A leucine in a surface loop, followed closely by a serine and a glycine, marked the binding site on the head decoration protein from Veillonella. A 93-residue helical minibinder was varied against this site, and each variant was compared with the parent sequence, meaning the best design up to that point. All structures and effects on binding described here, however reasonable they may seem, were computed and not measured.

Target sequence: MAIREVIQGVEYDGLLGGPEFPTLTKNVTVLSGTTLKRGTVVSKNSDGKYVAVTTVLGPAGIVADDVDASNGDTVGTIYISGRFNRENLIVPSEFKIADNEDKFEAANLYLTSIHA

Starting binder sequence: SPAASARAIRRIRRIYRRNAAKYPGREKNVDKKLREVEGASDNKIMATAYRVLGSLEKDLPEELLKIAAAMLGSMSPKEARDFIRRLRRALKQ

Predicted complex (target, then binder):
């Protein structure tokens, strides 16, 4: 059973879109060379390591906690299922969420919207 | 391996030639972006390579990009730099 971190009553950052669908996490290796913030969409490469999402690899998860892999491969925690507010996802500028929405659903990542 | 990389480059070149008419005028952007990967430091080159390949989705055939991404997954930084250099040269012919 994973121990969740309690953020002392402060409203959450809006990444999670609702409680109706189970949110599952997994510890994975994040590939050396980047720092990934919570909410970054990631892909799994052919060696089983995780990178910021690309269209060629497709979405495989969303970073749950900031991970700094700038100096080497680093274990991080990602969400592998759940409902997520698309407005709070972090993707590379060339990645269009709207053009890839079916790939998110195929990976058990169900996108919703937030209004102001 | 050197042999696997050579086979991947030959296959990529075949795919590129077969699809050349679909991507007119993209050669300079492709070359520029692959040079960015070649110039990355060892600790950033792998992440840079994946990002750059993803940014080329409108400049190169999807099949080509998937082969390149698959090859990168088992490479050291030195191997990846060599592969990207060979890829860039193959796409200029």
């Amino acid at each position: 059973m994973a121990i969740r971190e309690v953020i002392q009553g402060v409203e959450y950052d809006g990444l999670l879109g609702g409680p109706e669908f189970p949110t599952l996490t997994k510890n994975v290796t994040v590939l050396s060379g980047t720092t990934l913030k919570r909410g970054t969409v990631v892909s799994k490469n052919s060696d089983g390591k995780y990178v910021a999402v690309t269209t060629v690899l497709g979405p495989a998860g969303i970073v749950a906690d900031d991970v700094d892999a700038s100096n080497g491969d680093t274990v991080g925690t990602i969400y592998i299922s759940g409902r997520f507010n698309r407005e709070n996802l972090i993707v590379p500028s060339e990645f269009k969420i709207a053009d890839n929405e079916d790939k998110f659903e195929a990976a058990n990542l169900y996108l919703t919207s937030i209004h102001a | 391996s050197p042999a696997a990389s050579a086979r991947a480059i030959r296959r990529i070149r075949r795919i590129y030639r077969r699809n050349a008419a679909k991507y007119p005028g993209r050669e300079k952007n492709v070359d520029k972006k692959l040079r960015e990967v070649e110039g990355a430091s060892d600790n950033k080159i792998m992440a840079t390579a994946y990002r750059v390949l993803g940014s080329l989705e409108k400049d190169l055939p999807e099949e080509l990009l998937k082969i390149a991404a698959a090859m990168l997954g088992s490479m050291s930084p030195k191997e990846a730099r060599d592969f990207i250099r060979r890829l860039r040269r193959a796409l200029k012919q």

In the starting model, binder N43 was hydrogen-bonded to the target loop carrying L31, S32 and G33. Helix 3 of the binder ran from that loop past target N45 and V51 to T55 and E94, while helix 4 reached target S46 and V56.

The first variant, A47→Q, was less likely to bind, by the model. Binder A47, in helix 3, had rested against target G33, and with glutamine the complex could not be placed reliably. Glycine lets a partner come very near its backbone, so there was probably little room for a longer side chain.

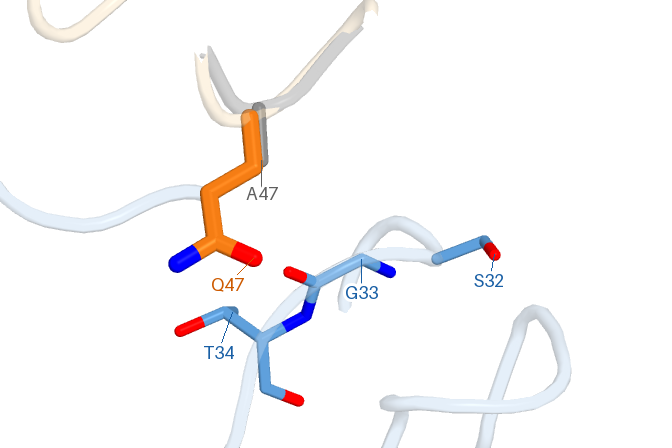
A47→Q overlaid on the parent pose near target S32, G33 and T34, with the old side chain in gray, the new one in orange and target residues in blue. Here and below, any dashes link polar atoms that lie close in one sampled model; the discussion ignores those that don't recur across predictions.

N43→K/K66→V also lowered the predicted likelihood of binding. Binder loop residue N43 had made hydrogen bonds through its backbone to target S32 and G33, and had also bonded to the backbone of target S70, whereas K66 in helix 4 only grazed target V56. The variant had no dependable binding geometry, and the pair alone did not show which substitution was responsible.

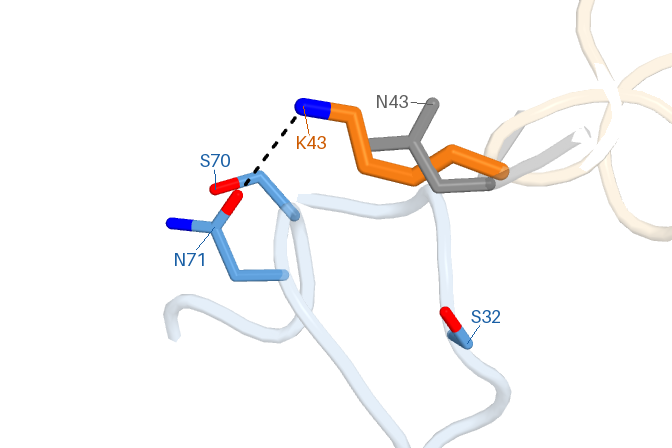
N43→K beside target S32, S70 and N71.

With K33→R/E57→F, the model again found binding less likely. Binder K33, in helix 2, had no lasting contact, but E57 in helix 3 had lain against target T55 and hydrogen-bonded to it. A phenylalanine side chain cannot form that bond, a plausible cause, although the substitutions were not separated and the new complex was uncertain.

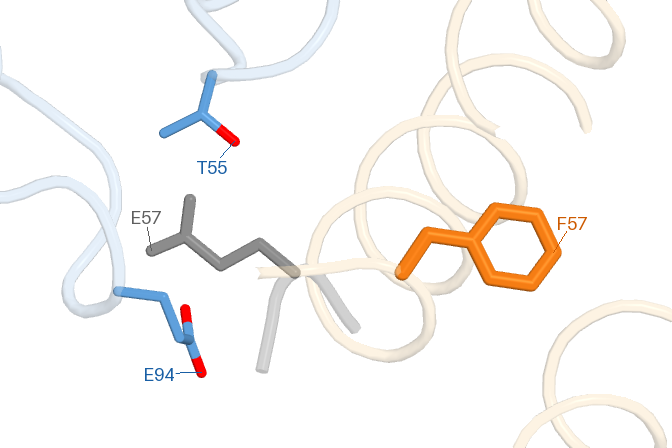
E57→F superposed on the parent pose, with target T55 and E94.

M46→F/A47→L was computed to be less likely to bind. These neighbours in binder helix 3 had covered target L31 and G33, respectively. No trustworthy arrangement emerged for the variant, perhaps because a rigid ring and a branched side chain together crowded the target loop.

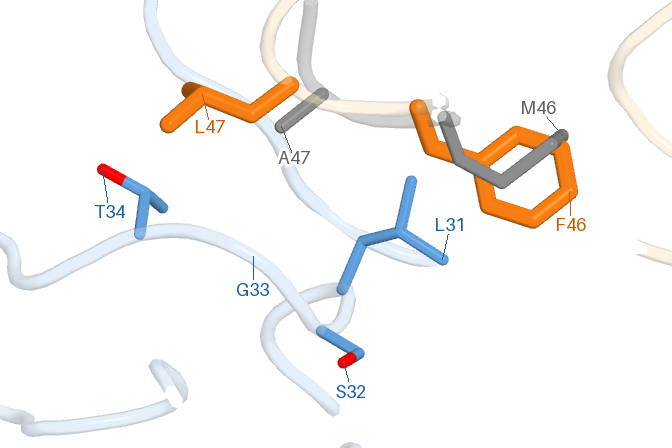
M46→F/A47→L overlaid on the parent pose, with target L31, S32, G33 and T34.

K44→H/A47→R likewise made binding less likely in the model. Binder loop residue K44 had only brushed target G33, on which A47 sat directly. The new contacts could not be established, but arginine may have been too large for the alanine's place, as suspected for glutamine and leucine.

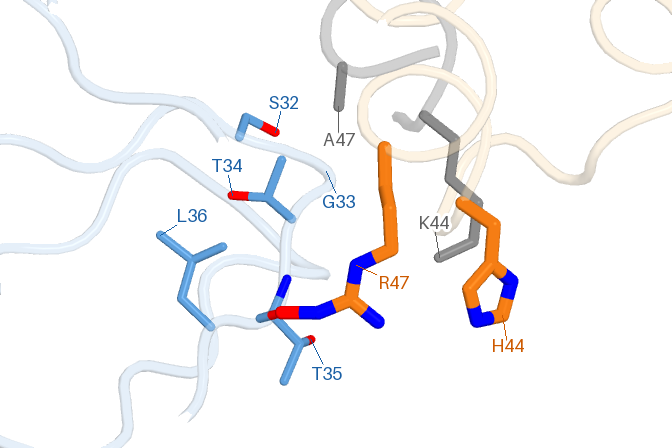
K44→H/A47→R alongside target residues S32 to L36.

For K33→V/L65→M, the predicted chance of binding fell. Binder L65, in helix 4, had made a hydrophobic contact with target V56, and the variant did not settle convincingly on the target. Flexible methionine may have fitted V56 less well, or valine, a poor helix former, may have disturbed binder helix 2.

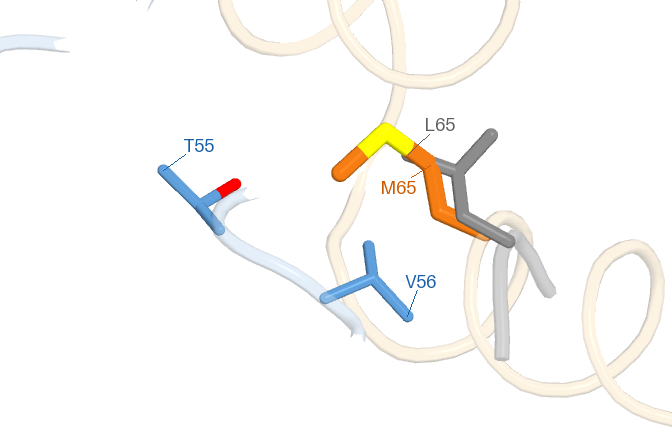
L65→M with target T55 and V56.

The single substitution G54→V left the design less likely to bind, by the model. Binder G54, in helix 3, had lightly touched target T54 and T55. Although the variant's placement was unreliable, a branched side chain at so close an approach could have held the helix away from the target.

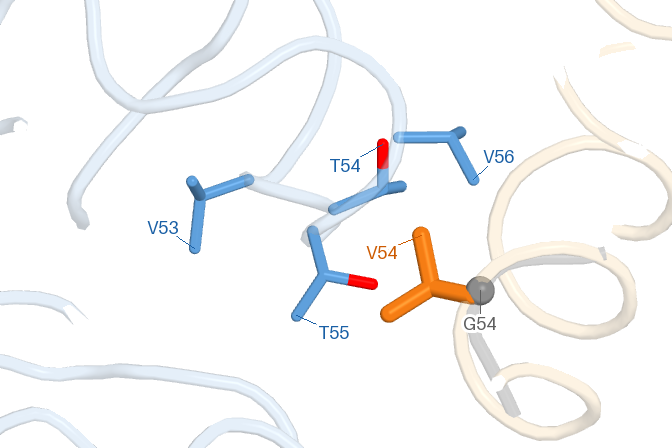
G54→V superposed on the parent pose, with target V53, T54, T55 and V56.

Binding was also predicted to be less likely with Y50→W. Binder Y50, in helix 3, had nestled among target L31, N45, V51 and L57 and formed a hydrogen bond to N45. Tryptophan gave no well-defined complex. It is aromatic too, but its larger ring and lack of a hydroxyl probably suited this spot poorly.

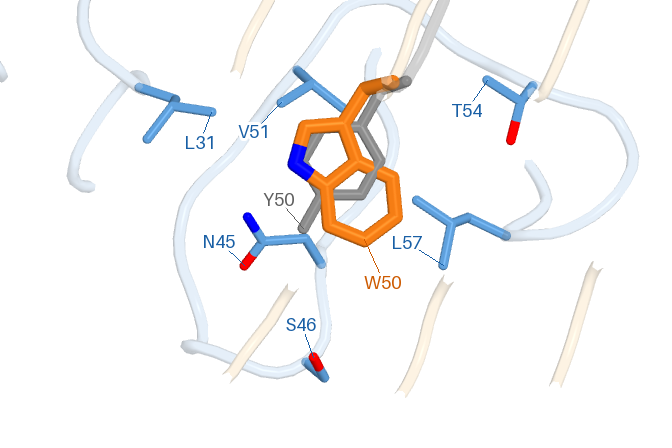
Y50→W among target L31, N45, S46, V51, T54 and L57.

Y50→K, at the same position, reduced the modelled likelihood of binding and left the complex similarly uncertain. Lysine offered a flexible, charged chain to a largely hydrophobic patch. Together, the two replacements suggested that the patch favored tyrosine's particular combination of a flat ring and a polar tip.

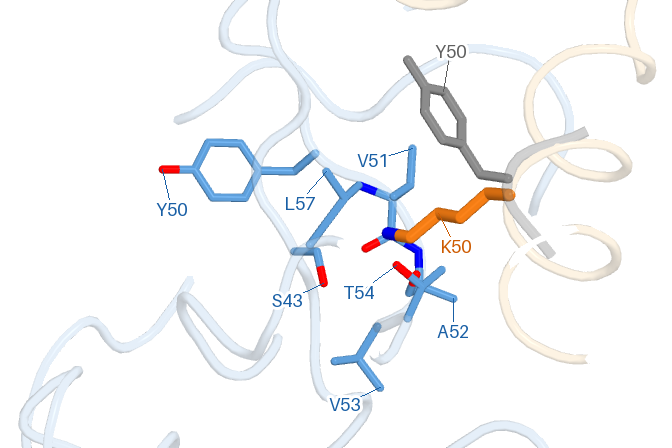
Binder Y50→K overlaid on the parent pose, with target residues including V51, T54 and L57.

A70→E made the design far more likely to bind, by the model, and was carried into the parent sequence. Binder position 70, in helix 4, formed a backbone hydrogen bond to target S46 both before and after, so the contacts did not explain the gain. A longer-range effect of the added negative charge was one possibility.

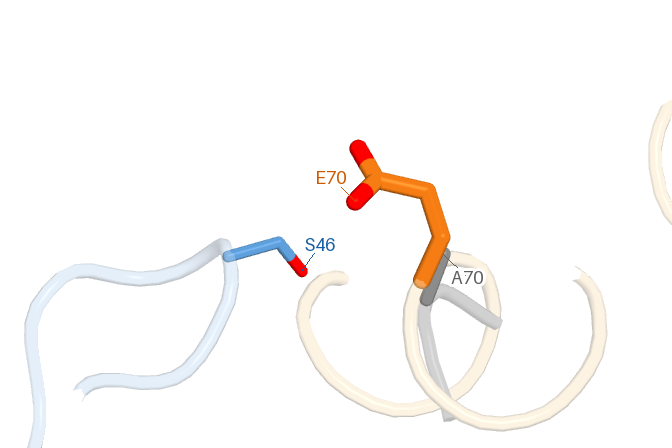
A70→E next to target S46.

On that background, A40→M/M46→L was predicted to be more likely to bind, and both substitutions were kept. Binder loop position 40 had no persistent contact as either residue, while L46 lay against target L31 as methionine had. The less flexible leucine may have fitted more snugly, but neither substitution was tested alone.

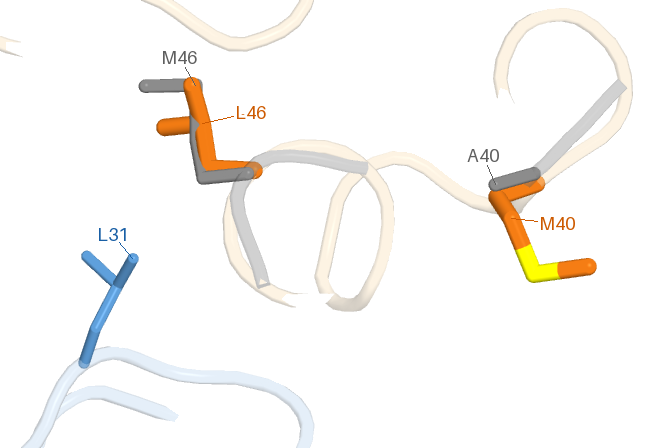
A40→M/M46→L, shown with target L31.

K32→R left the modelled likelihood of binding about the same and was not retained. Neither residue at this position in binder helix 2 engaged the target steadily, and the exchange preserved the positive charge.

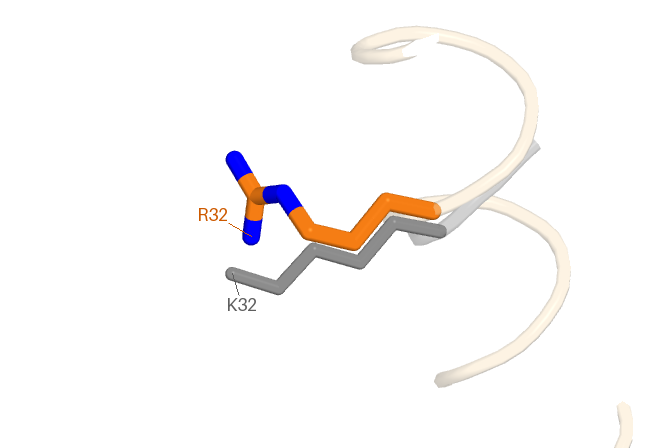
K32→R, with no target residue near enough to be drawn.

The N43→D variant was less likely to bind, by the model. Binder D43 kept the backbone hydrogen bonds to target S32 and G33 but lost the bond to the backbone of target S70. Aspartate lacks the side-chain hydrogen-bond donor of asparagine, and its negative charge may have been unwelcome near a backbone carbonyl.

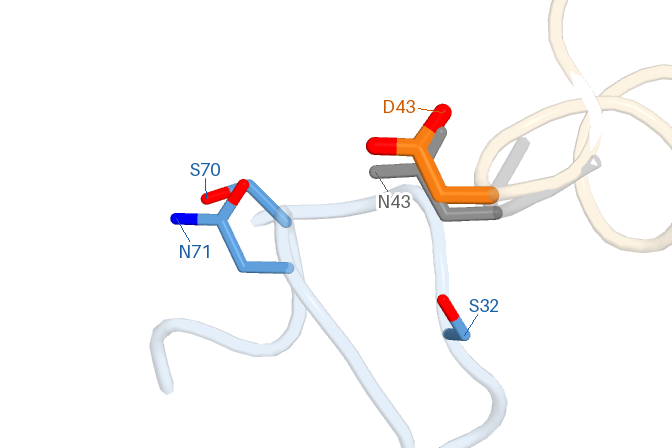
N43→D near target S32, S70 and N71.

N43→K, now made alone, was predicted to be about as likely to bind as the parent sequence, which therefore kept asparagine. The backbone bonds to target S32 and G33 persisted, and a hydrogen bond to target N71 replaced the one to S70. Lysine, unlike aspartate, can donate hydrogen bonds, which may explain why it was tolerated. The earlier decline with N43→K/K66→V could thus have reflected K66→V or the different parent sequence.

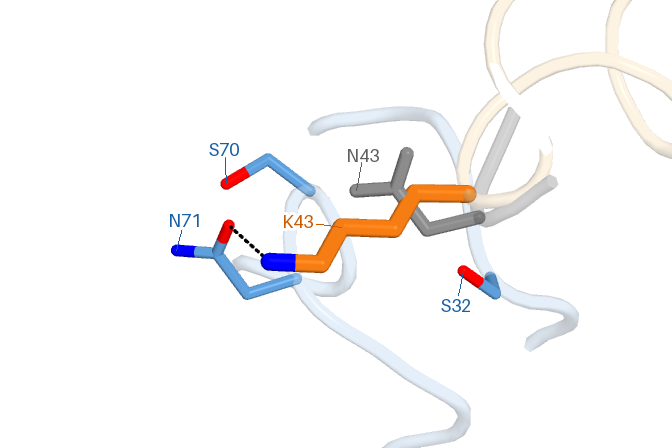
N43→K with target S32, S70 and N71.

The model found binding neither clearly more nor less likely with R26→K, and the parent sequence stayed as it was. This was another exchange of basic residues in binder helix 2, without sustained target contact before or after.

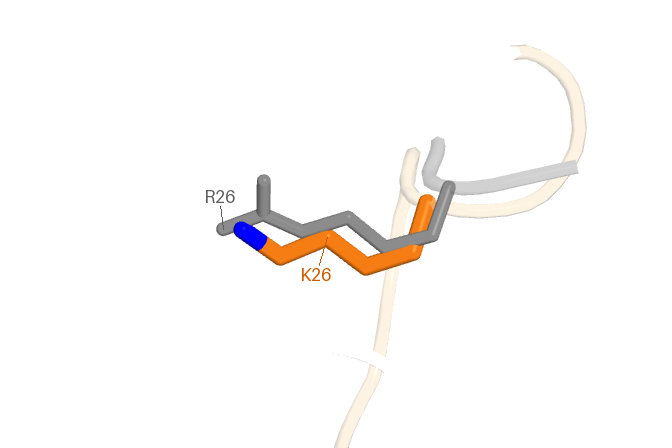
R26→K, with no target residue within drawing distance.

L46→V/A47→L was far less likely to bind, by the model. Binder V46 scarcely reached target L31, while L47 spread beyond target G33 onto L31, T34 and V51. Elsewhere, binder R51 and A69 gained contacts with target E94 and V56, respectively, and binder G54 gained a backbone hydrogen bond to target T55. However, binder N43 lost its backbone bonds to target S32 and G33, and binder Y50 parted from target L31. The pair appeared to have shifted the binder, with the new contacts failing to make up for those lost at the L31 loop.

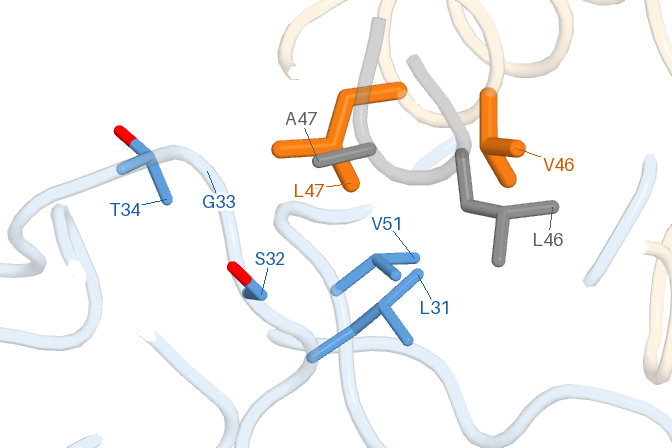
L46→V/A47→L with target L31, S32, G33, T34 and V51.

S74→G raised the predicted likelihood of binding and joined the parent sequence. In this binder loop, serine had skimmed target S46, and glycine touched target D47 just as lightly. Such faint contacts did not account for the gain, though glycine may have allowed the loop a more favorable backbone conformation.

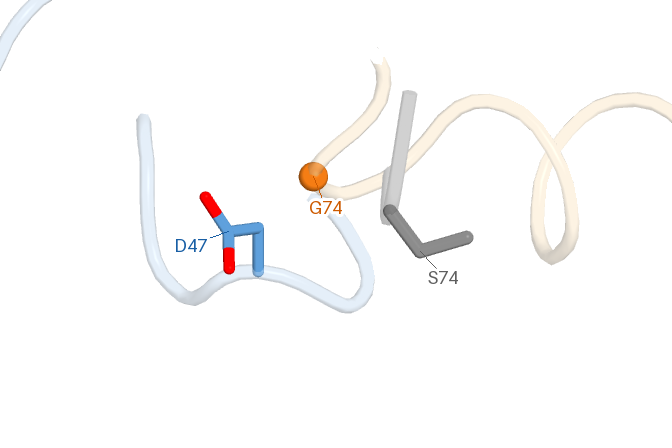
S74→G beside target D47.

With G54→S, binding became less likely in the model, and glycine was retained. Binder G54 had been in glancing contact with target T54, T55, V56 and E94, whereas serine pressed on T54. Taken with the valine result, this suggested that even a small side chain hindered the close approach of helix 3.

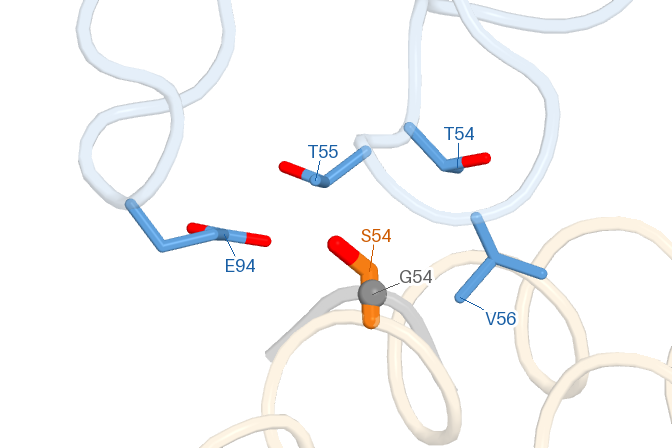
G54→S with target T54, T55, V56 and E94.

The best design overall carried A40→M/M46→L/A70→E/S74→G. By the model, it was far more likely to bind than the starting design, and its interface was predicted with confidence.

Final binder sequence: SPAASARAIRRIRRIYRRNAAKYPGREKNVDKKLREVEGMSDNKILATAYRVLGSLEKDLPEELLKIAAEMLGGMSPKEARDFIRRLRRALKQ

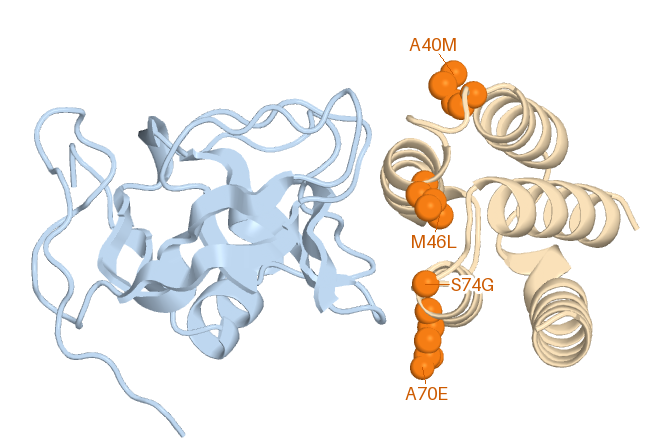
The whole final complex, with the target in pale blue, the binder in pale orange and side chains that differ from the start as orange spheres.

Overall, the predictions favored a helix lying close against this target, with tyrosine at binder position 50 set among target L31, V51 and L57 and hydrogen-bonded to N45. Around it, they favored alanine at binder position 47 over target G33, glycine at 54 beside target T54, and leucine at 46 against target L31, although that leucine was adopted only together with binder M40. Binder position 43 held target S32 and G33 through its backbone and accepted asparagine or lysine, both hydrogen-bond donors. Binder S55, E57 and L65 extended the interface, offering polar side chains to target E94 and T55 and a hydrophobic one to V56. Glutamate at binder position 70, whose backbone bonded to target S46, gave the largest predicted gain, and glycine at 74 also helped, both for reasons the contacts left open. The predictions argued against added bulk at binder positions 47 and 54, tryptophan or lysine at 50, aspartate at 43, and contacts gained at the expense of those with the target's L31 loop.